Client: The target is a DUF4268 domain-containing protein from Marinobacter.

Target sequence: MNYRFFVNQSNYPVCVVDDAKAFGHFLSFEFVPRRLEELESAIKRTQVGLKEELEVERTDAVLTFRPDKMVELDFFEGDNEGGSEITSLADFRSLFNDWVNFLEHEWRRNPSGTVS

Starting nanobody, numbered sequentially: QVQLVESGGGLVQAGGSLRLSCAASGYTDDIFQYGWFRQAPGKEREGVAAMRPFFGGKLYADSVKGRFTISRDKGKNTVYLQMDSLKPEDTATYYCAAEIVDESDELPWHWGQGTQVTVSS

Here is the predicted structure of the unmutated complex.
């Protein structure tokens, strides 16, 4: 996975994933503590191995952790069909850990690190 | 390089409808958000509607909620603004815009040239 993080001119944290663009867009809205805690909890549950799928629901998307160690993001584009993207659990865990680290150390250290 | 071209503006009587189109061309894979903005004479440019390429969430200015609808045809790389129940106060130049991820790790807005909408009473 090729990804980078930055804070835009509106003090808004941005995640770009070049080879999985919907995952980047998804994570760009995952900066609220309650949402992050839900994702952290789901990832922790994957560490002992899953016997069935574990879903994290959002208004316009479902993130599914699968027993075969894949992570599926299904998204709904309103009037369009939507789609899905899939990555490995290992890659998603690395991306998410790096995103959380960015939010804690690079964004929240900025005095006005609120999304506009 | 992304290019945005608006069309569908014109003169319409109050209560009428217009549909604006915005064709996006070039490297559109880096579009983070689509938007419609407008600027009336003597006023600052204001946001009208916005949507994202992967998720169904849409945003509207309070002044147009229930009357205007943003939508996208993914297959044609085209964004629309359906404008119903038009009022004279909707008279403005309308701009299509896209937030683009560029090499500088920013989300600059790219703008079309604008299309005029005039609503007569």
């Amino acid at each position: 996975m090729n990804y980078r993080f930055f804070v835009n001119q509106s003090n808004y944290p941005v995640c770009v994933v070049d080879d999985a663009k919907a995952f980047g867009h998804f994570l760009s809205f995952e900066f609220v503590p309650r949402r992050l805690e839900e994702l952290e909890s789901a990832i922790k549950r994957t560490q002992v191995g899953l016997k069935e799928e574990l879903e994290v629901e959002r208004t316009d998307a479902v993130l599914t952790f699968r027993p075969d160690k894949m992570v599926e993001l299904d998204f709904f584009e309103g009037d369009n069909e939507g789609g899905s993207e899939i990555t490995s659990l290992a890659d998603f865990r690395s991306l998410f850990n790096d995103w959380v680290n960015f939010l804690e150390h690079e964004w929240r250290r900025n005095p006005s690190g609120t999304v506009s | 390089q992304v290019q945005l071209v608006e069309s569908g503006g014109g003169l319409v009587q109050a209560g009428g409808s217009l549909r604006l189109s915005c064709a996006a061309s070039g490297y559109t894979d880096d579009i983070f958000q689509y938007g419609w903005f407008r600027q009336a004479p003597g006023k600052e440019r204001e946001g009208v509607a916005a949507m994202r390429p992967f998720f169904g969430g849409k945003l509207y200015a309070d002044s147009v909620k229930g009357r205007f609808t943003i939508s996208r045809d993914k297959g044609k790389n085209t964004v629309y603004l359906q404008m119903d129940s038009l009022k004279p106060e909707d008279t403005a130049t309308y701009y299509c815009a896209a937030e683009i991820v560029d090499e500088s790790d920013e989300l600059p807005w790219h703008w079309g040239q604008g299309t005029q909408v005039t609503v007569s009473s």

Consultant: All structures and binding outcomes here are computed, and none has been checked by experiment.

Client: What does G56->L + V101->N do to the nanobody?

Consultant: Computed binding is about unchanged, so the starting design remains the template. In CDR2, L56 trades glycine's backbone hydrogen bond with target F76 for one with T59, and rests against F76. In CDR3, N101 keeps valine's contact with target V16 and adds a hydrogen bond to R4. The new contacts bring no net benefit.

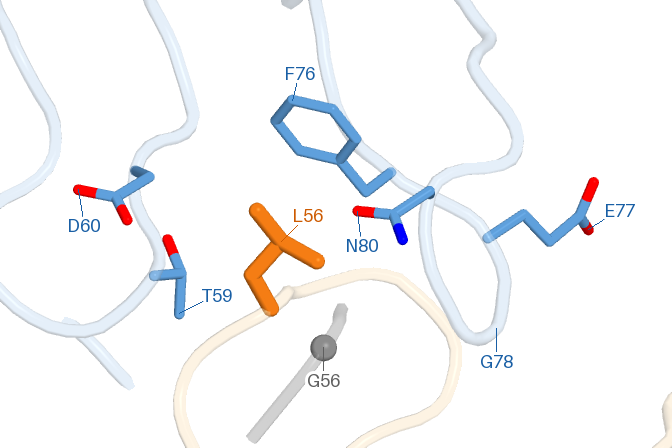
G56->L near target T59, D60 and F76, with the old side chain gray, the new one orange and target residues blue. Here and below, any dashes link polar atoms that lie close in one sampled model; a bond that most other predictions lack is treated as absent in the text.

Client: What about V101->K alone?

Consultant: That is a large predicted loss, with no reliable binding pose. Valine sits against V16 on a target strand. Asparagine was tolerated here, so polarity alone is an unlikely cause. Lysine's length, or its positive charge near target R4, is more plausible.

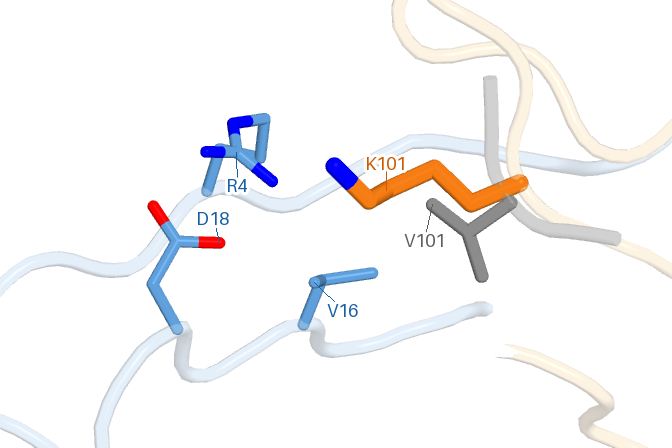
V101->K beside target R4, V16 and D18.

Client: How does P53->A + G56->S + D105->P fare?

Consultant: It comes out far behind in the prediction, and the complex cannot be placed with confidence. In the template, P53 touches target H25, G56 bonds to the F76 backbone, and D105 forms a salt bridge with R4 while lying against F6. Proline cannot supply that charge, but any of the substitutions could contribute.

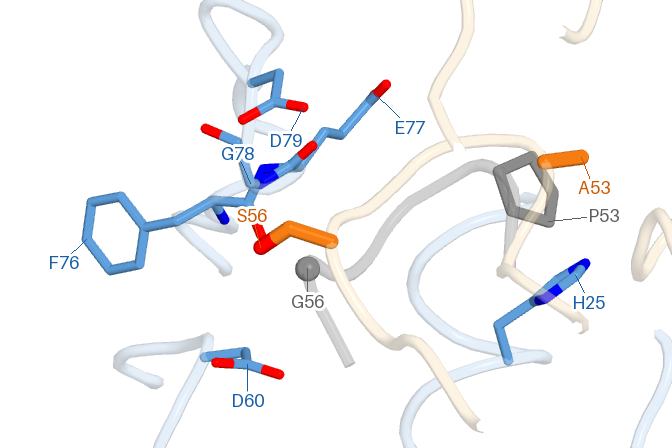
G56->S and P53->A laid onto the earlier design's pose, near target H25, D60 and F76.

Client: And R52->H in CDR2?

Consultant: Computed binding goes down, and the pose becomes uncertain. R52 lies against F29 on a target helix. Arginine's long chain and flat, charged tip suit an aromatic ring, and the shorter, mostly neutral histidine may be unable to reproduce that contact.

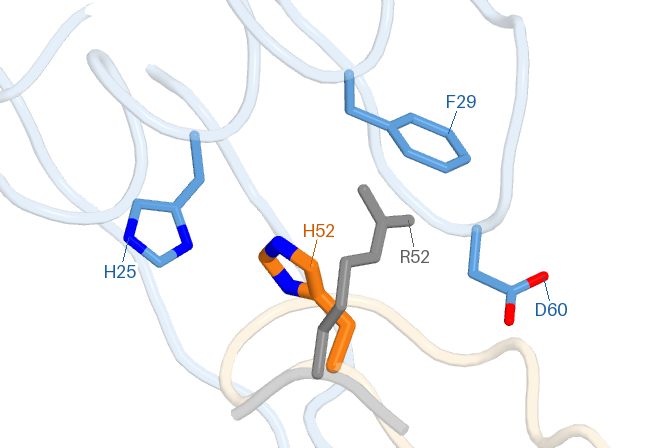
R52->H near target H25, F29 and D60.

Client: What happens with D29->L + F54->Y?

Consultant: The pair gives a predicted gain and becomes the template. In CDR1, D29 only grazed target K21, whereas L29 hydrogen-bonds to it through its backbone. Y54 keeps the ring's contacts with target K21, A22, H25 and F75 and adds a backbone bond to E77, although binder G56 loses its bond with F76. Both new bonds use the main chain, so the loops may simply sit better. Neither substitution can be credited alone.

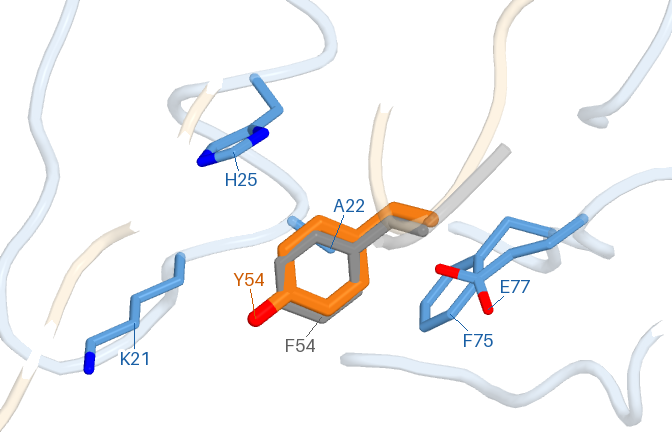
F54->Y among target K21, A22, H25, F75 and E77.

Client: What of D30->Y + V101->M + W109->H?

Consultant: The predicted loss is large, and no dependable pose emerges. D30 was touching target K21 and hydrogen-bonding to H25, V101 was against V16, and W109 had no stable target contact. Methionine, like lysine, may be too long for position 101, though the other substitutions cloud that reading.

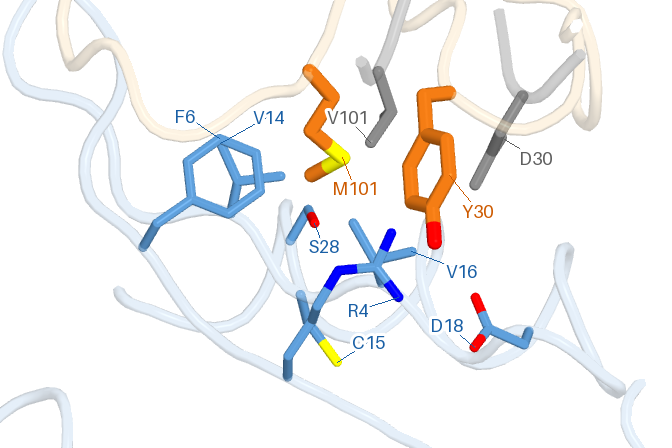
V101->M and D30->Y laid onto the earlier design's pose, near target R4, V14, V16 and S28.

Client: How about P53->H + L107->Y?

Consultant: Computed binding goes down sharply, leaving no trustworthy pose. P53 only brushes target H25 and E77, while L107 in CDR3 rests on F6 and makes a backbone hydrogen bond to Q9. Both replacements are larger, so crowding at either site is possible.

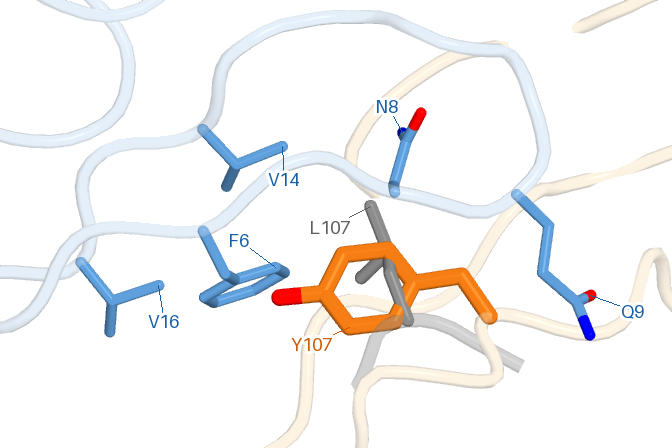
L107->Y near target F6, N8, Q9 and V14.

Client: And L107->I on its own?

Consultant: It comes out behind in the prediction. Isoleucine keeps the contact with target F6 and the bond to Q9, and even reaches V14, so the contacts do not explain the loss. Branching next to the backbone might suit this loop less well.

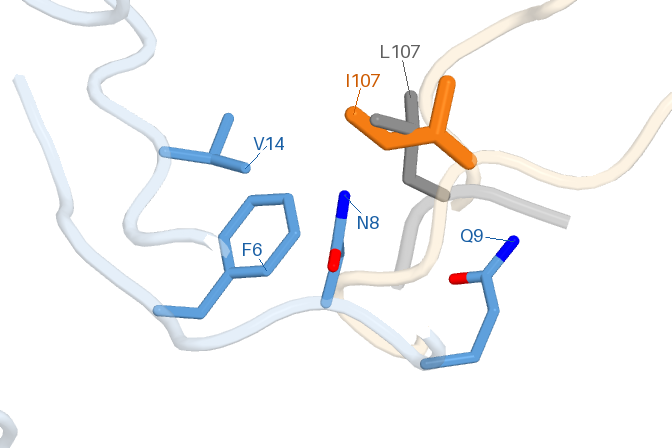
L107->I beside target F6, Q9 and V14.

Client: What does T28->N + I31->V + Q33->R do?

Consultant: Computed binding goes up, and these CDR1 substitutions join the template. T28 hardly reached target K21, but N28 hydrogen-bonds to it, a natural pairing of an amide with lysine. Position 31 still just skims target H25, and position 33 has no lasting contact before or after. The new bond is a plausible cause, though N28 is not tested alone.

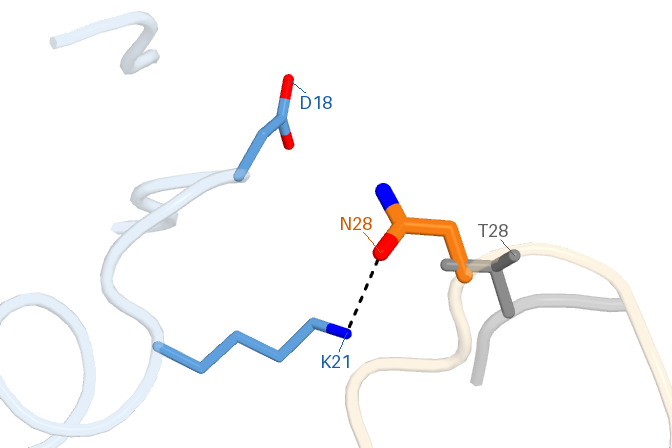
T28->N near target D18 and K21.

Client: Where does L29->W + R52->V land?

Consultant: Far behind in the prediction, without a credible pose. Binder L29 was bonding to target K21 through its backbone, and R52 was covering target F29. Valine is shorter still than histidine, which fits a need for reach at 52, but the bulky tryptophan could also disturb CDR1.

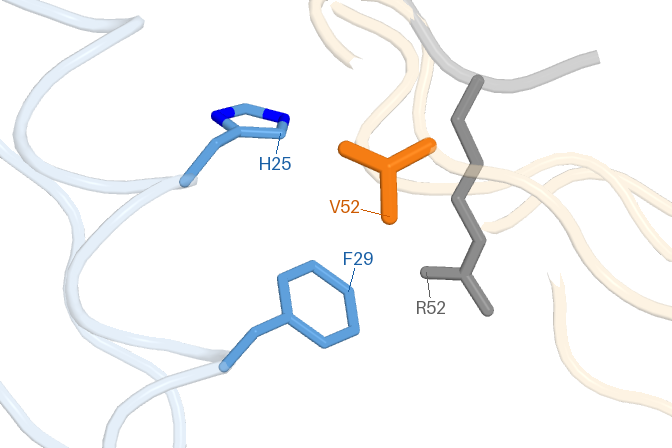
R52->V beside target H25 and F29.

Client: What about F32->Y + D105->G?

Consultant: This is a large predicted loss. F32 sits against target V14 and H25, whereas Y32 leaves V14 and only grazes H25, perhaps because its hydroxyl fits poorly by that nonpolar residue. G105 gives up the salt bridge with target R4 and most of the contact with F6. Framework R72 also stops packing against target E77. The blame cannot be divided.

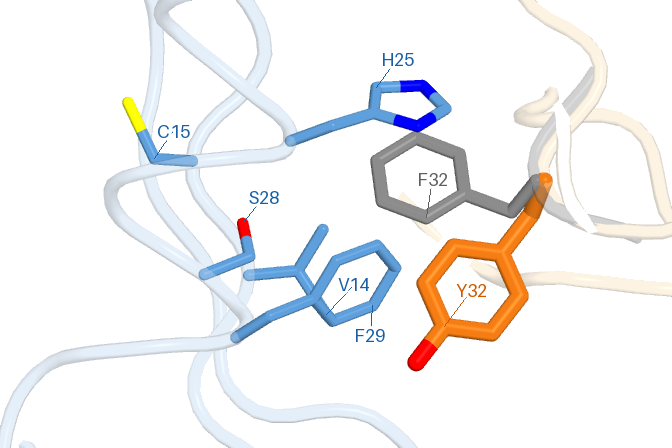
F32->Y near target V14, H25, S28 and F29.

Client: And F32->Y + Y54->Q + E106->N?

Consultant: Computed binding again goes down steeply, this time with no convincing pose. Besides altering F32, the design removes the ring at 54 that lies against target K21, A22, H25 and F75, a surface glutamine probably covers poorly. E106 touched target F6 and Q9 only lightly, so the aromatic positions are the likelier culprits.

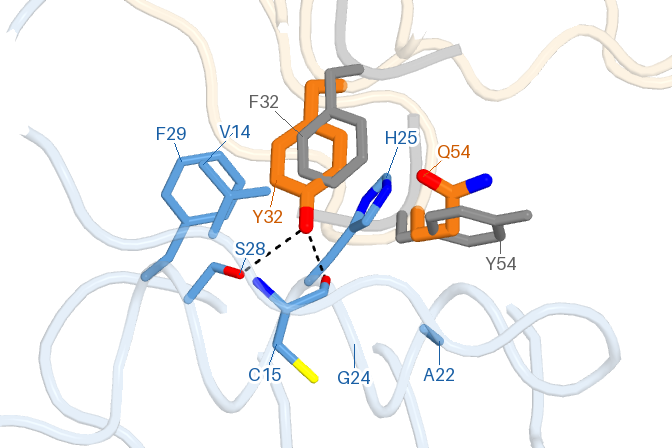
F32->Y and Y54->Q near target V14, A22, H25 and F29.

Client: How does G57->N + D105->P + E106->T do?

Consultant: It comes out well behind in the prediction. Position 57 swaps a faint contact with target D60 for one with R58, and T106 settles against Q9. P105, however, loses the salt bridge to R4 and only brushes F6 and V7. In CDR2, G56 regains its bond with target F76, but F55 slips off A22 and L73. Losing the charge at 105 is a recurring suspect.

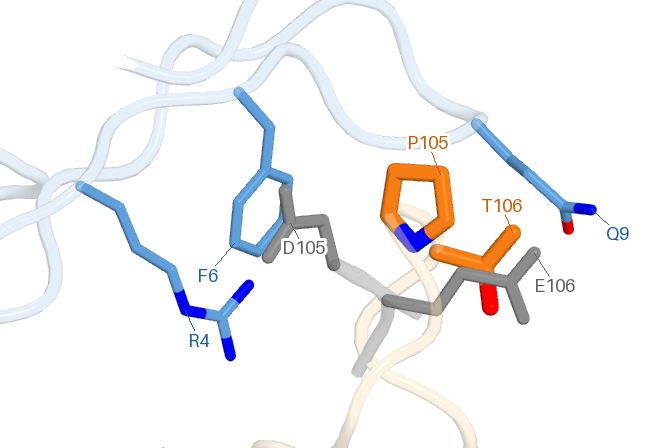
D105->P and E106->T beside target R4, F6 and Q9.

Client: What comes of L29->T + D30->E + D105->G?

Consultant: A large predicted loss. E30 keeps the hydrogen bond to target H25 and adds a salt bridge with K21, but T29 and the neighboring N28 both lose their bonds to K21. G105 again forfeits the salt bridge with target R4. Whatever E30 offers, it does not make up for the rest.

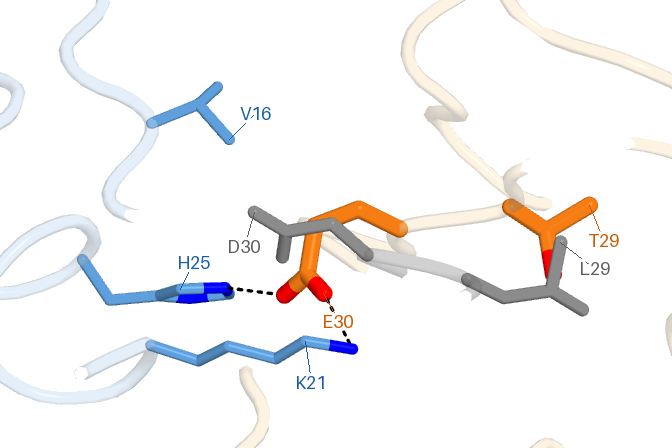
D30->E and L29->T near target V16, K21 and H25.

Client: What about L29->E + F32->N?

Consultant: Computed binding goes down a long way, and the pose is unresolved. L29 was bonding to target K21, and F32 was spanning V14 and H25. Both become polar, and a small amide is unlikely to replace the ring's packing, although glutamate may share responsibility.

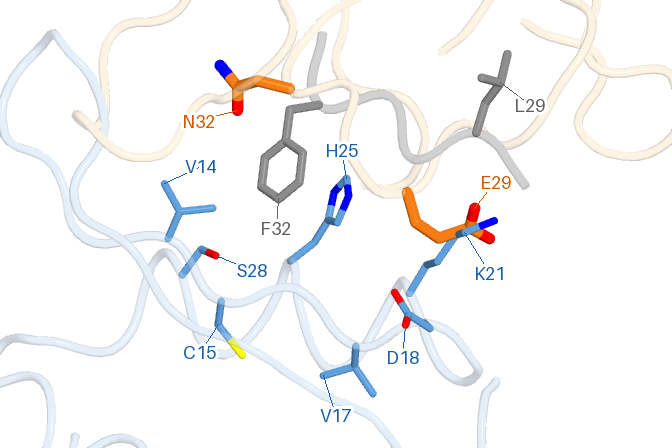
L29->E and F32->N laid onto the earlier design's pose, near target V14, K21 and H25.

Client: And G56->S alone?

Consultant: The prediction is essentially level, so the template stays. S56 exchanges a backbone bond to target D60 for one with F76, while binder F55 loses contact with target A22 and L73. This tolerance suggests that serine was not the main problem when combined with P53->A + D105->P, although the template has since changed.

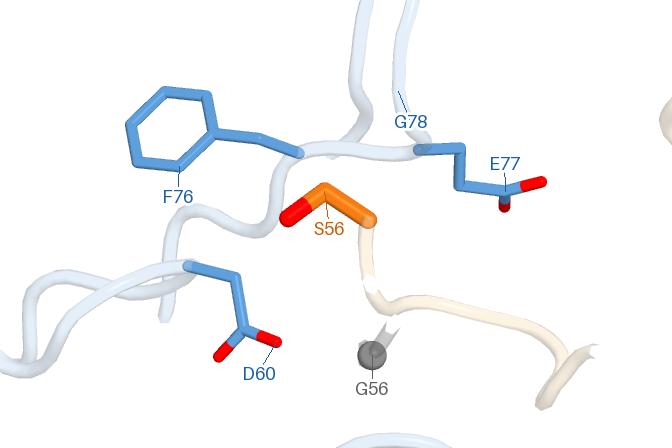
G56->S near target D60, F76, E77 and G78.

Client: What does P53->T do?

Consultant: It comes out ahead in the prediction and becomes the template. Like proline, threonine only skims target H25 and E77, and Y54 even loses its bond to E77, so the contacts do not account for the gain. Threonine may suit the loop's shape. Alanine and histidine appeared here only in losing combinations, so removing proline cannot be assumed to be enough.

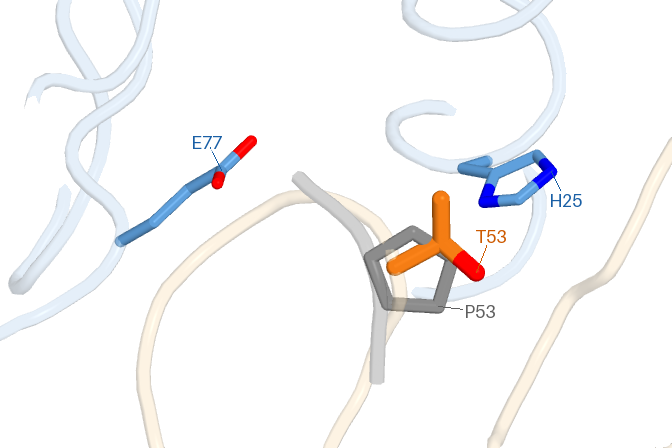
P53->T beside target H25 and E77.

Client: Which design is best overall?

Consultant: The one carrying T28->N + D29->L + I31->V + Q33->R + P53->T + F54->Y. It shows a large predicted gain over the start, and its modelled interface is moderately confident.

Final sequence: QVQLVESGGGLVQAGGSLRLSCAASGYNLDVFRYGWFRQAPGKEREGVAAMRTYFGGKLYADSVKGRFTISRDKGKNTVYLQMDSLKPEDTATYYCAAEIVDESDELPWHWGQGTQVTVSS

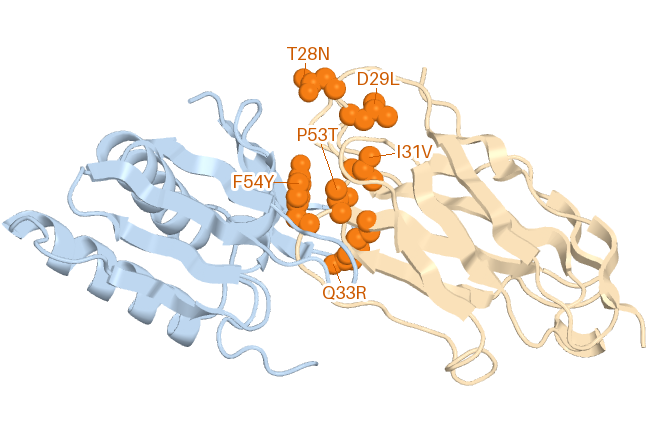
The whole final complex, with the target pale blue, the binder pale orange and side chains that differ from the start as orange spheres.

Client: So what does this target want from a binder?

Consultant: The predictions favor aromatic rings around the target's H25 helix: binder F32 against V14 and H25, Y54 against K21, A22, H25 and F75, and F55 against H25, F26, F29, D60, A61 and F75. F55 was never varied, so its role rests on contacts alone. Binder R52 appears to need its long side chain to cover target F29.

Polar contacts surround that core. Binder N28 and the L29 backbone bond to target K21, and D30 bonds to H25. The acidic D105 pairs with target R4, while K58 and R72, also unvaried, pair with target D79 and E77. The predictions prefer a compact residue at binder position 101, threonine over proline at 53 and leucine over isoleucine at 107, while 56 tolerates some change.

The clearest things to avoid are lysine at 101 and histidine at 52. Replacing F32 or D105, or removing the ring at 54, always accompanied large predicted losses, though only in combination with other substitutions.